Side chain swaps in a minibinder against a LytTR domain

The surface that this binder covered in the models was largely hydrophobic. It belonged to the HTH LytTR-type domain-containing protein from Bacillota, and it lay where several strands met the target's last helix. Leucines, isoleucines and phenylalanines made up much of the patch, with lysines along the helical side and a loop offering backbone hydrogen bonds at another edge. The binder was a miniprotein of 64 residues arranged in three helices. Every structure and every effect of a sequence change described here was computed, and none was measured.

Target sequence: MKVQLEIDKQIEKERIILKTQAQTKQINEIVAYIEKTSALLIGKKQDKSYRIPVSNFVNFYSSQKKVYGHTVQEEFIIQFRLYELEEQLPDFFVRISNTEIVNLNYIQHFELTKSGLILIHLTNGEKTSSSKRYLKKVKERFLC

Starting binder sequence: QEAREELLAFLALILFYIAKREGLSPEEMRRKLRREARENLSDIYSDDEADRAIDRVIDRYFGQ

Predicted starting complex, target first:
């Protein structure tokens, strides 16, 4: 399979075209990944709604019955519960606790604490820690 | 025992996502990550455990 990439800085809407002789299992898997990672979420900020690419979110966290999504520079209210996000987000998002989902692409580094917790440093300067309960789901999803 | 393996799997996955930003080949990635896992995890995991965790992430991501 050959890939051709054309860069046009003046386009208004991104698109991907796959030209194939047949709709194989491999092609279906590629399409599913593209559609999942290209999804948009509606984020609310100051009573305005914004369409934001899912991949721009660094994390989602719940507080006081609301779910927030952080990008590098902004915070939005997200009108999904964490478990709903967990079901629809691309595989580079991982639920690490009762209150937080993290985008693995935005992890800057980690530290192992003396207590056995993982301290995770995100590229937007936020710090968070993992919960043991959620590590089983991570292993099953990514490494089983 | 199971919790220990789950933690190792997650740490290997984190190391992988940090390193994949460099655009390395699968073989270069495996070598780098094995070294980093041994260095960062030696207090808790043996070299063999670290190597196997890295190999599983690499093989899963690159389709082998």
């Amino acid at each position: 399979m050959k890939v051709q990439l054309e860069i046009d800085k003046q386009i208004e809407k991104e698109r991907i075209i796959l030209k194939t002789q047949a709709q194989t299992k491999q092609i279906n898997e590629i399409v599913a990944y593209i559609e999942k990672t290209s999804a948009l979420l509606i984020g609310k900020k100051q009573d305005k709604s914004y369409r934001i690419p899912v991949s721009n979110f660094v994390n989602f966290y719940s507080s006081q019955k609301k779910v927030y999504g952080h990008t590098v520079q902004e915070e939005f209210i997200i009108q999904f519960r964490l478990y709903e996000l967990e079901e629809q987000l691309p595989d580079f998002f991982v639920r690490i606790s009762n209150t937080e989902i993290v985008n693995l692409n935005y992890i800057q580094h980690f530290e192992l604490t003396k207590s056995g917790l993982i301290l995770i440093h995100l590229t937007n300067g936020e710090k968070t820690s993992s919960s043991k309960r959620y590590l089983k789901k991570v292993k099953e999803r990514f490494l089983c | 025992q199971e919790a220990r393996e789950e933690l190792l799997a997650f740490l290997a996955l984190i190391l992988f996502y940090i390193a994949k930003r460099e655009g390395l080949s699968p073989e270069e990635m495996r070598r780098k990550l094995r070294r980093e896992a041994r260095e960062n995890l030696s207090d808790i995991y043996s070299d063999d455990e670290a190597d196997r965790a890295i190999d599983r992430v690499i093989d899963r991501y690159f389709g082998q």

The binder's first helix made most of the starting interface. Its L7, F10, L11, L13, I14 and L15 lay against the hydrophobic patch, E5 and E6 faced the target's lysines, and Y17 and R21 reached the loop around target N105. Binder L41 and I44 added contacts on the strand side, while V57 and R60, on the third helix, met the end of the target chain. Each variant carried one swap and was compared with the parent sequence, meaning the best design up to that point.

The first variant, E6D, shortened an acidic side chain early in the binder's first helix, and the modelled interface improved. The glutamate had rested against target L135, K136 and K139. Aspartate stayed against the first two and formed a salt bridge with K139, which suggests that one less methylene put the carboxylate in a better place to meet the lysine. Binder R56 and R60 also picked up contacts with target L143. The swap became part of the parent sequence.

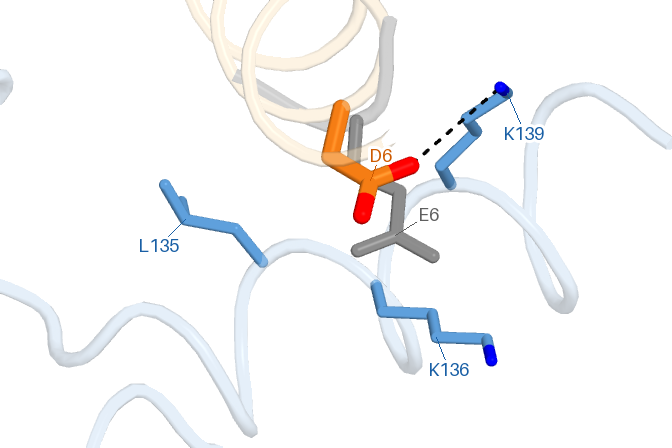
E6D beside target L135, K136 and K139, with the old side chain in gray, the new one in orange and target residues in blue. Dashes in these pictures mark polar contacts in a single prediction; the text follows the consensus of the predictions, so the two can differ.

Near the middle of the same helix, L13Y ranked far lower than the parent sequence. Leucine had touched both L104 and F142 of the target, whereas tyrosine kept only F142. Binder R56 and V57 also lost their contacts with target L143. A bulky ring with a polar tip may have fitted poorly here and disturbed the seating of the third helix. Leucine was kept.

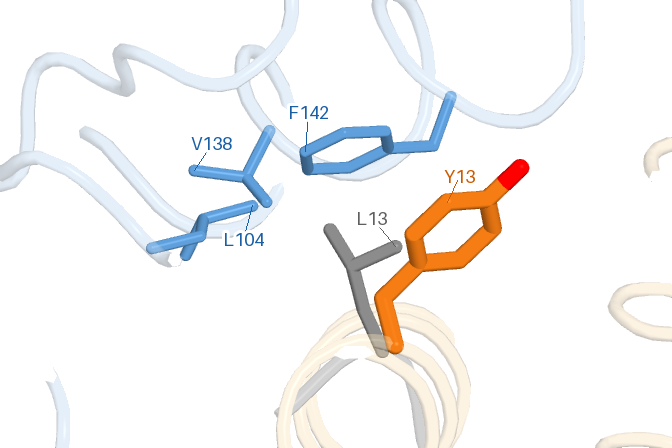
L13Y with target L104, V138 and F142.

L7F, an aromatic swap nearer the start of the helix, was predicted to weaken binding. Phenylalanine retained the leucine's contacts with target I118 and L135 and reached L112, G116 and L117 as well. Elsewhere, binder F10, I14 and R60 gained contacts, though R60 came away from target L143. These mostly added contacts did not explain the decline, and they showed that touching more of the target need not mean fitting it better. The swap was dropped.

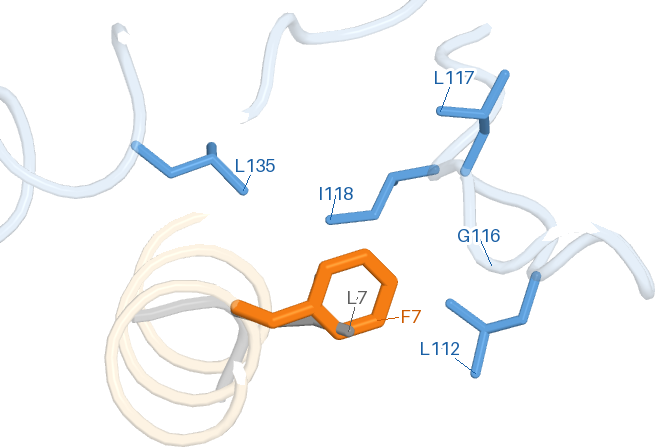
L7F among target L112, G116, L117, I118 and L135.

On the binder's third helix, R56N left the ranking about where it was. The arginine had lain against target L143, which the shorter asparagine only grazed. That contact, and the positive charge, apparently contributed little. With no gain to carry forward, the parent sequence kept R56.

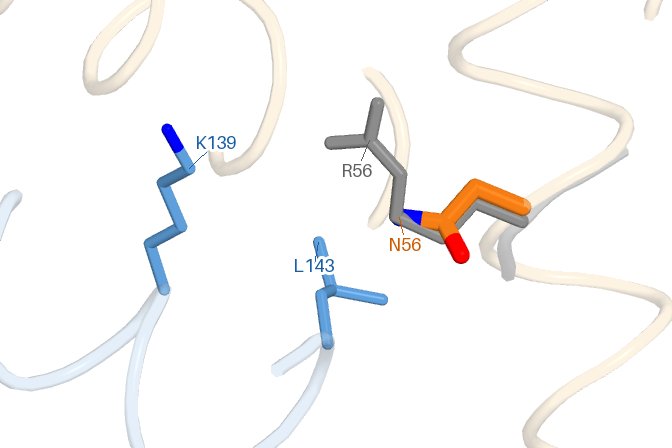
R56N near target K139 and L143.

L13I put a branched isomer of leucine in the first helix and made no real difference to the modelled interface. Isoleucine held on to target F142 but lost L104. Binder Y17 gained a contact with F142 and binder F10 one with target S130, while the salt bridge from binder E5 to target K139 disappeared. Since tyrosine had also lost L104, that loss alone was unlikely to explain its much poorer result, and size or polarity seemed the likelier cause. L13 stayed.

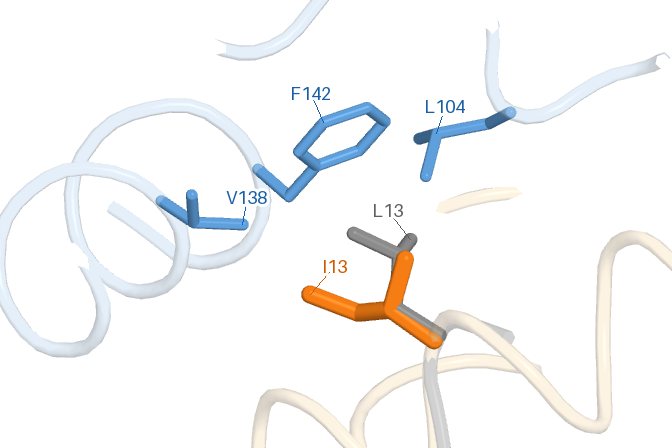
L13I alongside target L104, V138 and F142.

With L11D, the modelled interface deteriorated sharply. This first-helix leucine had sat against F110, L112 and I118 on the target's strands. The variant could not be placed on the target with any confidence, so there were no new contacts to interpret. A carboxylate is costly to pull out of water, and these nonpolar neighbours would probably have offered nothing in return. The swap was discarded.

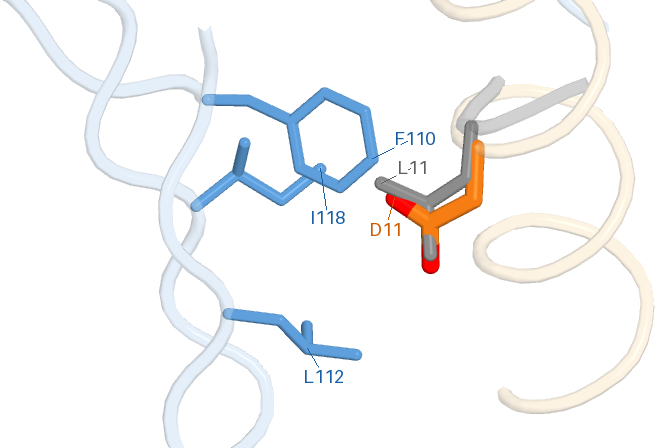
L11D laid onto the parent sequence's pose, with target F110, L112 and I118.

N40K, in the binder's second helix, ranked higher than the parent sequence. Asparagine had made no consistent contact with the target, and lysine only brushed target F110, so the contacts gave little explanation. Lysine generally suits a helix better than asparagine does, and it may have steadied this part of the binder. The parent sequence now carried both E6D and N40K.

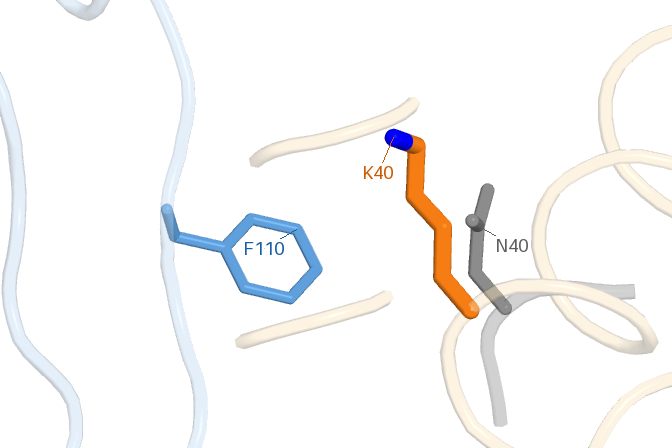
N40K and target F110.

Back on the first helix, F10N was predicted to weaken binding greatly. The phenylalanine had nestled among target I118, I120, L135 and V138, spanning the strands and the helix. Asparagine replaced that packing with hydrogen bonds to the backbone of L135 and V138. Binder D6 also lost its packing on target L135 and K136, and binder E2 lost a salt bridge to K136, although binder L7 and I18 gained contacts. The new hydrogen bonds were apparently a poor exchange for a buried aromatic ring, and F10 was retained.

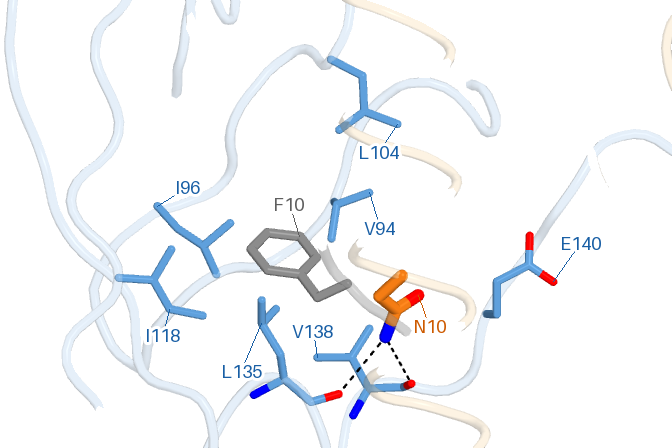
F10N with surrounding target residues, including I96, L104, I118, L135 and V138.

The D6N variant, which removed a charge while keeping nearly the same shape, ranked about level with the parent sequence. Asparagine still lay against target L135 and K136 but made no salt bridge to K139. Binder F10 and D43 gained contacts with target I96 and K114 respectively, and binder L7 lost target I118. This put the earlier E6D result in a different light: the shorter side chain may have mattered more than the salt bridge. Aspartate remained in place.

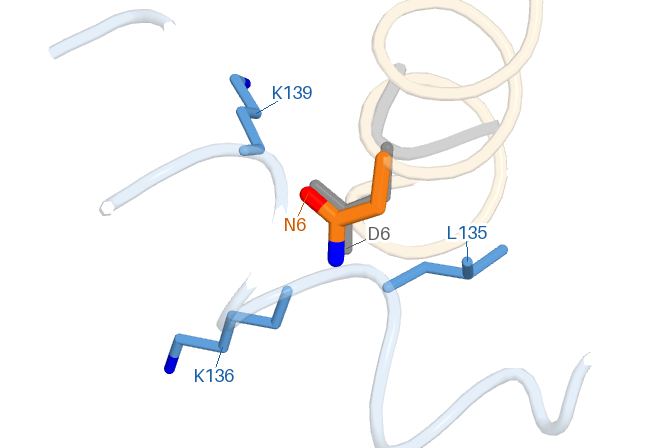
D6N next to target L135, K136 and K139.

L13I came up again, now in the presence of K40, and predicted binding was once more essentially unchanged. As before, isoleucine kept target F142 and gave up L104, while binder Y17 reached F142. Binder F10 added target I96 and S130. Neighbouring side chains seemed able to compensate for a modest change of aliphatic shape, but the swap was not adopted.

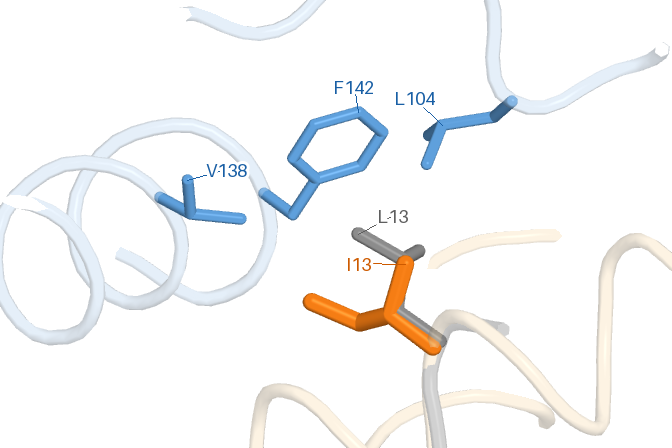
L13I in the binder carrying K40, with target L104, V138 and F142.

Adding a hydroxyl to the first helix through A9S neither improved nor worsened the modelled interface appreciably. Serine sat against target K139 just as alanine had, and binder R56 lost its packing on target L143. A small polar group was probably easy to accommodate beside a flexible lysine. The parent sequence kept its alanine.

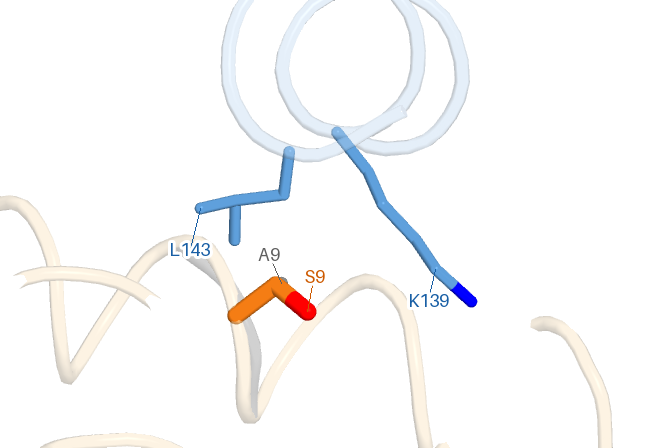
A9S near target K139 and L143.

D6Q ranked lower. Glutamine preserved the packing on target L135 and K136 and made a hydrogen bond to the K136 backbone, but the salt bridge to K139 was gone, as was the one between binder E2 and target K136. Binder A9 and R60 made new contacts near the target's end. Across the residues tried at position 6, the shorter aspartate and asparagine were roughly equivalent, while the longer glutamate and glutamine each fell behind aspartate. Length therefore fitted the results better than charge did, and D6 stayed.

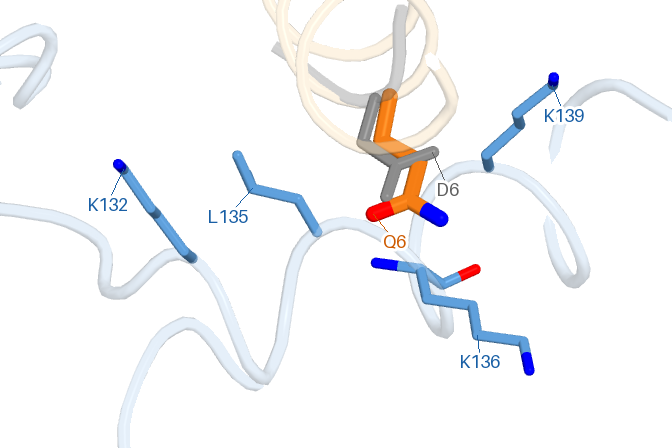
D6Q with target K132, L135, K136 and K139.

One position earlier, E5D had little effect on the ranking. In this parent sequence the glutamate made only glancing contact with target K139, and aspartate did the same. The shortening that had helped at position 6 presumably counted for little in a residue so loosely engaged. E5 was left as it was.

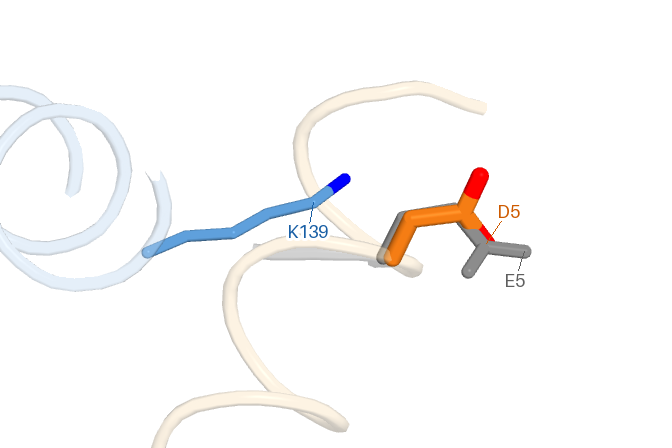
E5D beside target K139.

Reversing a charge on the third helix with R56E also left predicted binding much the same. Arginine had been both packing against target L143 and donating a hydrogen bond to its backbone, whereas glutamate scarcely reached it. Binder D43 gained a contact with target K114. Together with R56N, this suggested that position 56 could be positive, neutral or negative at little cost. The swap was not carried forward.

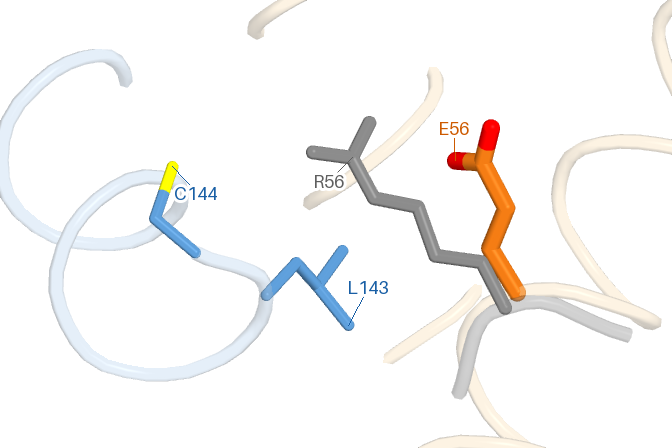
R56E near target L143 and C144.

L11M ranked on a par with the parent sequence. Methionine covered the same target residues as leucine had, namely F110, L112 and I118. On the second helix, binder K40 took up packing and a backbone hydrogen bond with target F110 as binder L41 lost contact with it. Set beside L11D, the result implied that position 11 needed a hydrophobic side chain but allowed some freedom of shape. Leucine was retained.

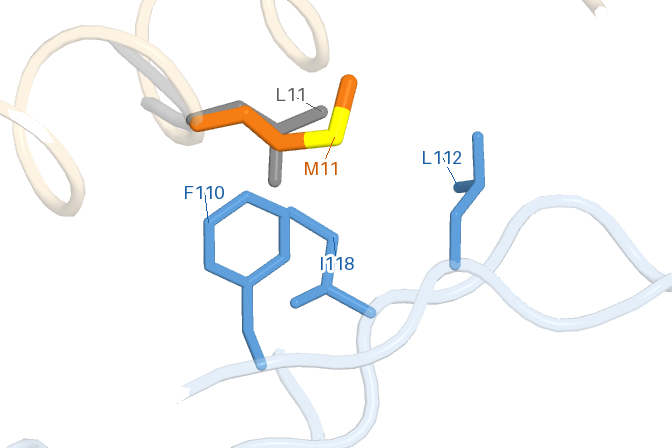
L11M against target F110, L112 and I118.

At the far end of the first helix, R21I made the modelled interface deteriorate. Arginine had formed hydrogen bonds to the backbone of target N105 and I107, and isoleucine found no lasting contact with the target. Its short hydrocarbon side chain had neither the reach nor the hydrogen bond donors of arginine, which plausibly accounted for the decline. The parent sequence kept R21.

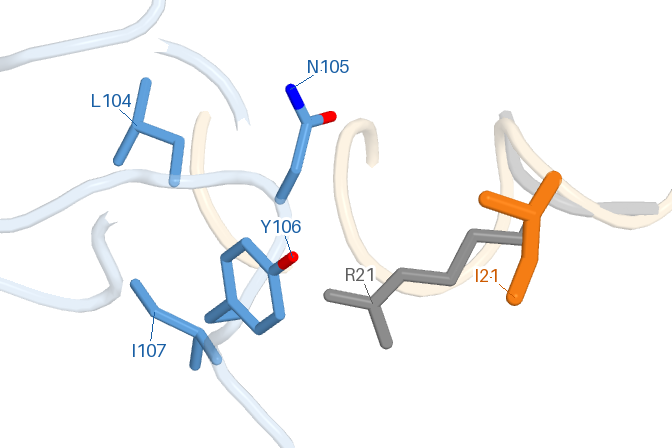
R21I by target L104, N105, Y106 and I107.

R60K exchanged one basic residue for another on the third helix, and the ranking held steady. Arginine had made a hydrogen bond to the backbone of target F142. Lysine instead lay along F142 and L143 and bonded to the backbone of C144. The end of the target chain seemed to accept either arrangement, and the parent sequence was unchanged.

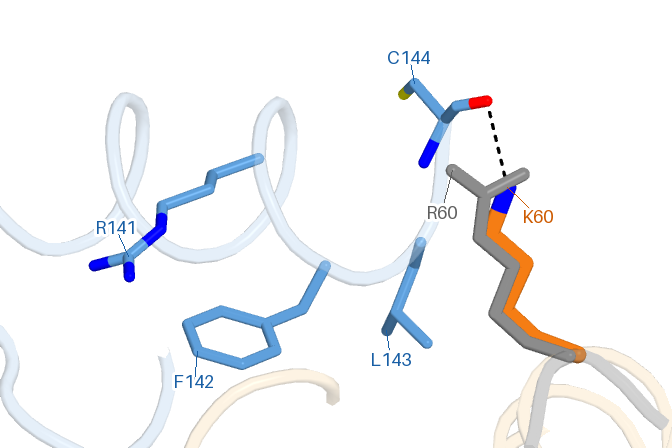
R60K with target R141, F142, L143 and C144.

The best design overall was the starting binder with E6D and N40K. It ranked higher than the start, and its interface was predicted with moderate confidence.

Final binder sequence: QEAREDLLAFLALILFYIAKREGLSPEEMRRKLRREAREKLSDIYSDDEADRAIDRVIDRYFGQ

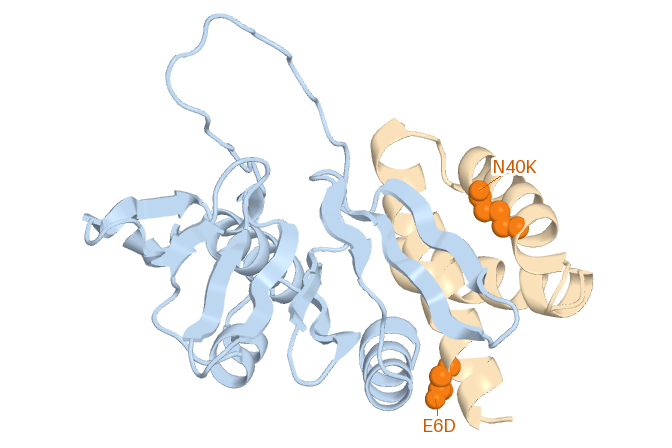
The final complex, with the target in pale blue, the binder in pale orange and the side chains from E6D and N40K as orange spheres.

For this target, the predictions favored a helix that laid a well-fitted hydrophobic face between the strands and the last helix. The clearest requirements were at binder position 10, where phenylalanine met target I118, I120, L135 and V138, and position 11, where leucine or methionine covered target F110, L112 and I118. Position 13 suited leucine or isoleucine against target F142, and position 7 preferred leucine to phenylalanine. Binder I14, L15, Y17, L41, I44 and V57 completed the modelled packing, though no swap tested them.

Around that core, the predictions favored a short aspartate or asparagine at binder position 6, an arginine at 21 to reach the backbone of target N105 and I107, and lysine over asparagine at 40, for reasons that remained unclear. Binder positions 5, 9, 56 and 60 tolerated the swaps tried. The changes to avoid, by these predictions, were small polar or charged residues at 10 and 11, aromatic bulk at 7 and 13, a longer side chain at 6, and a short nonpolar residue in place of the arginine at 21.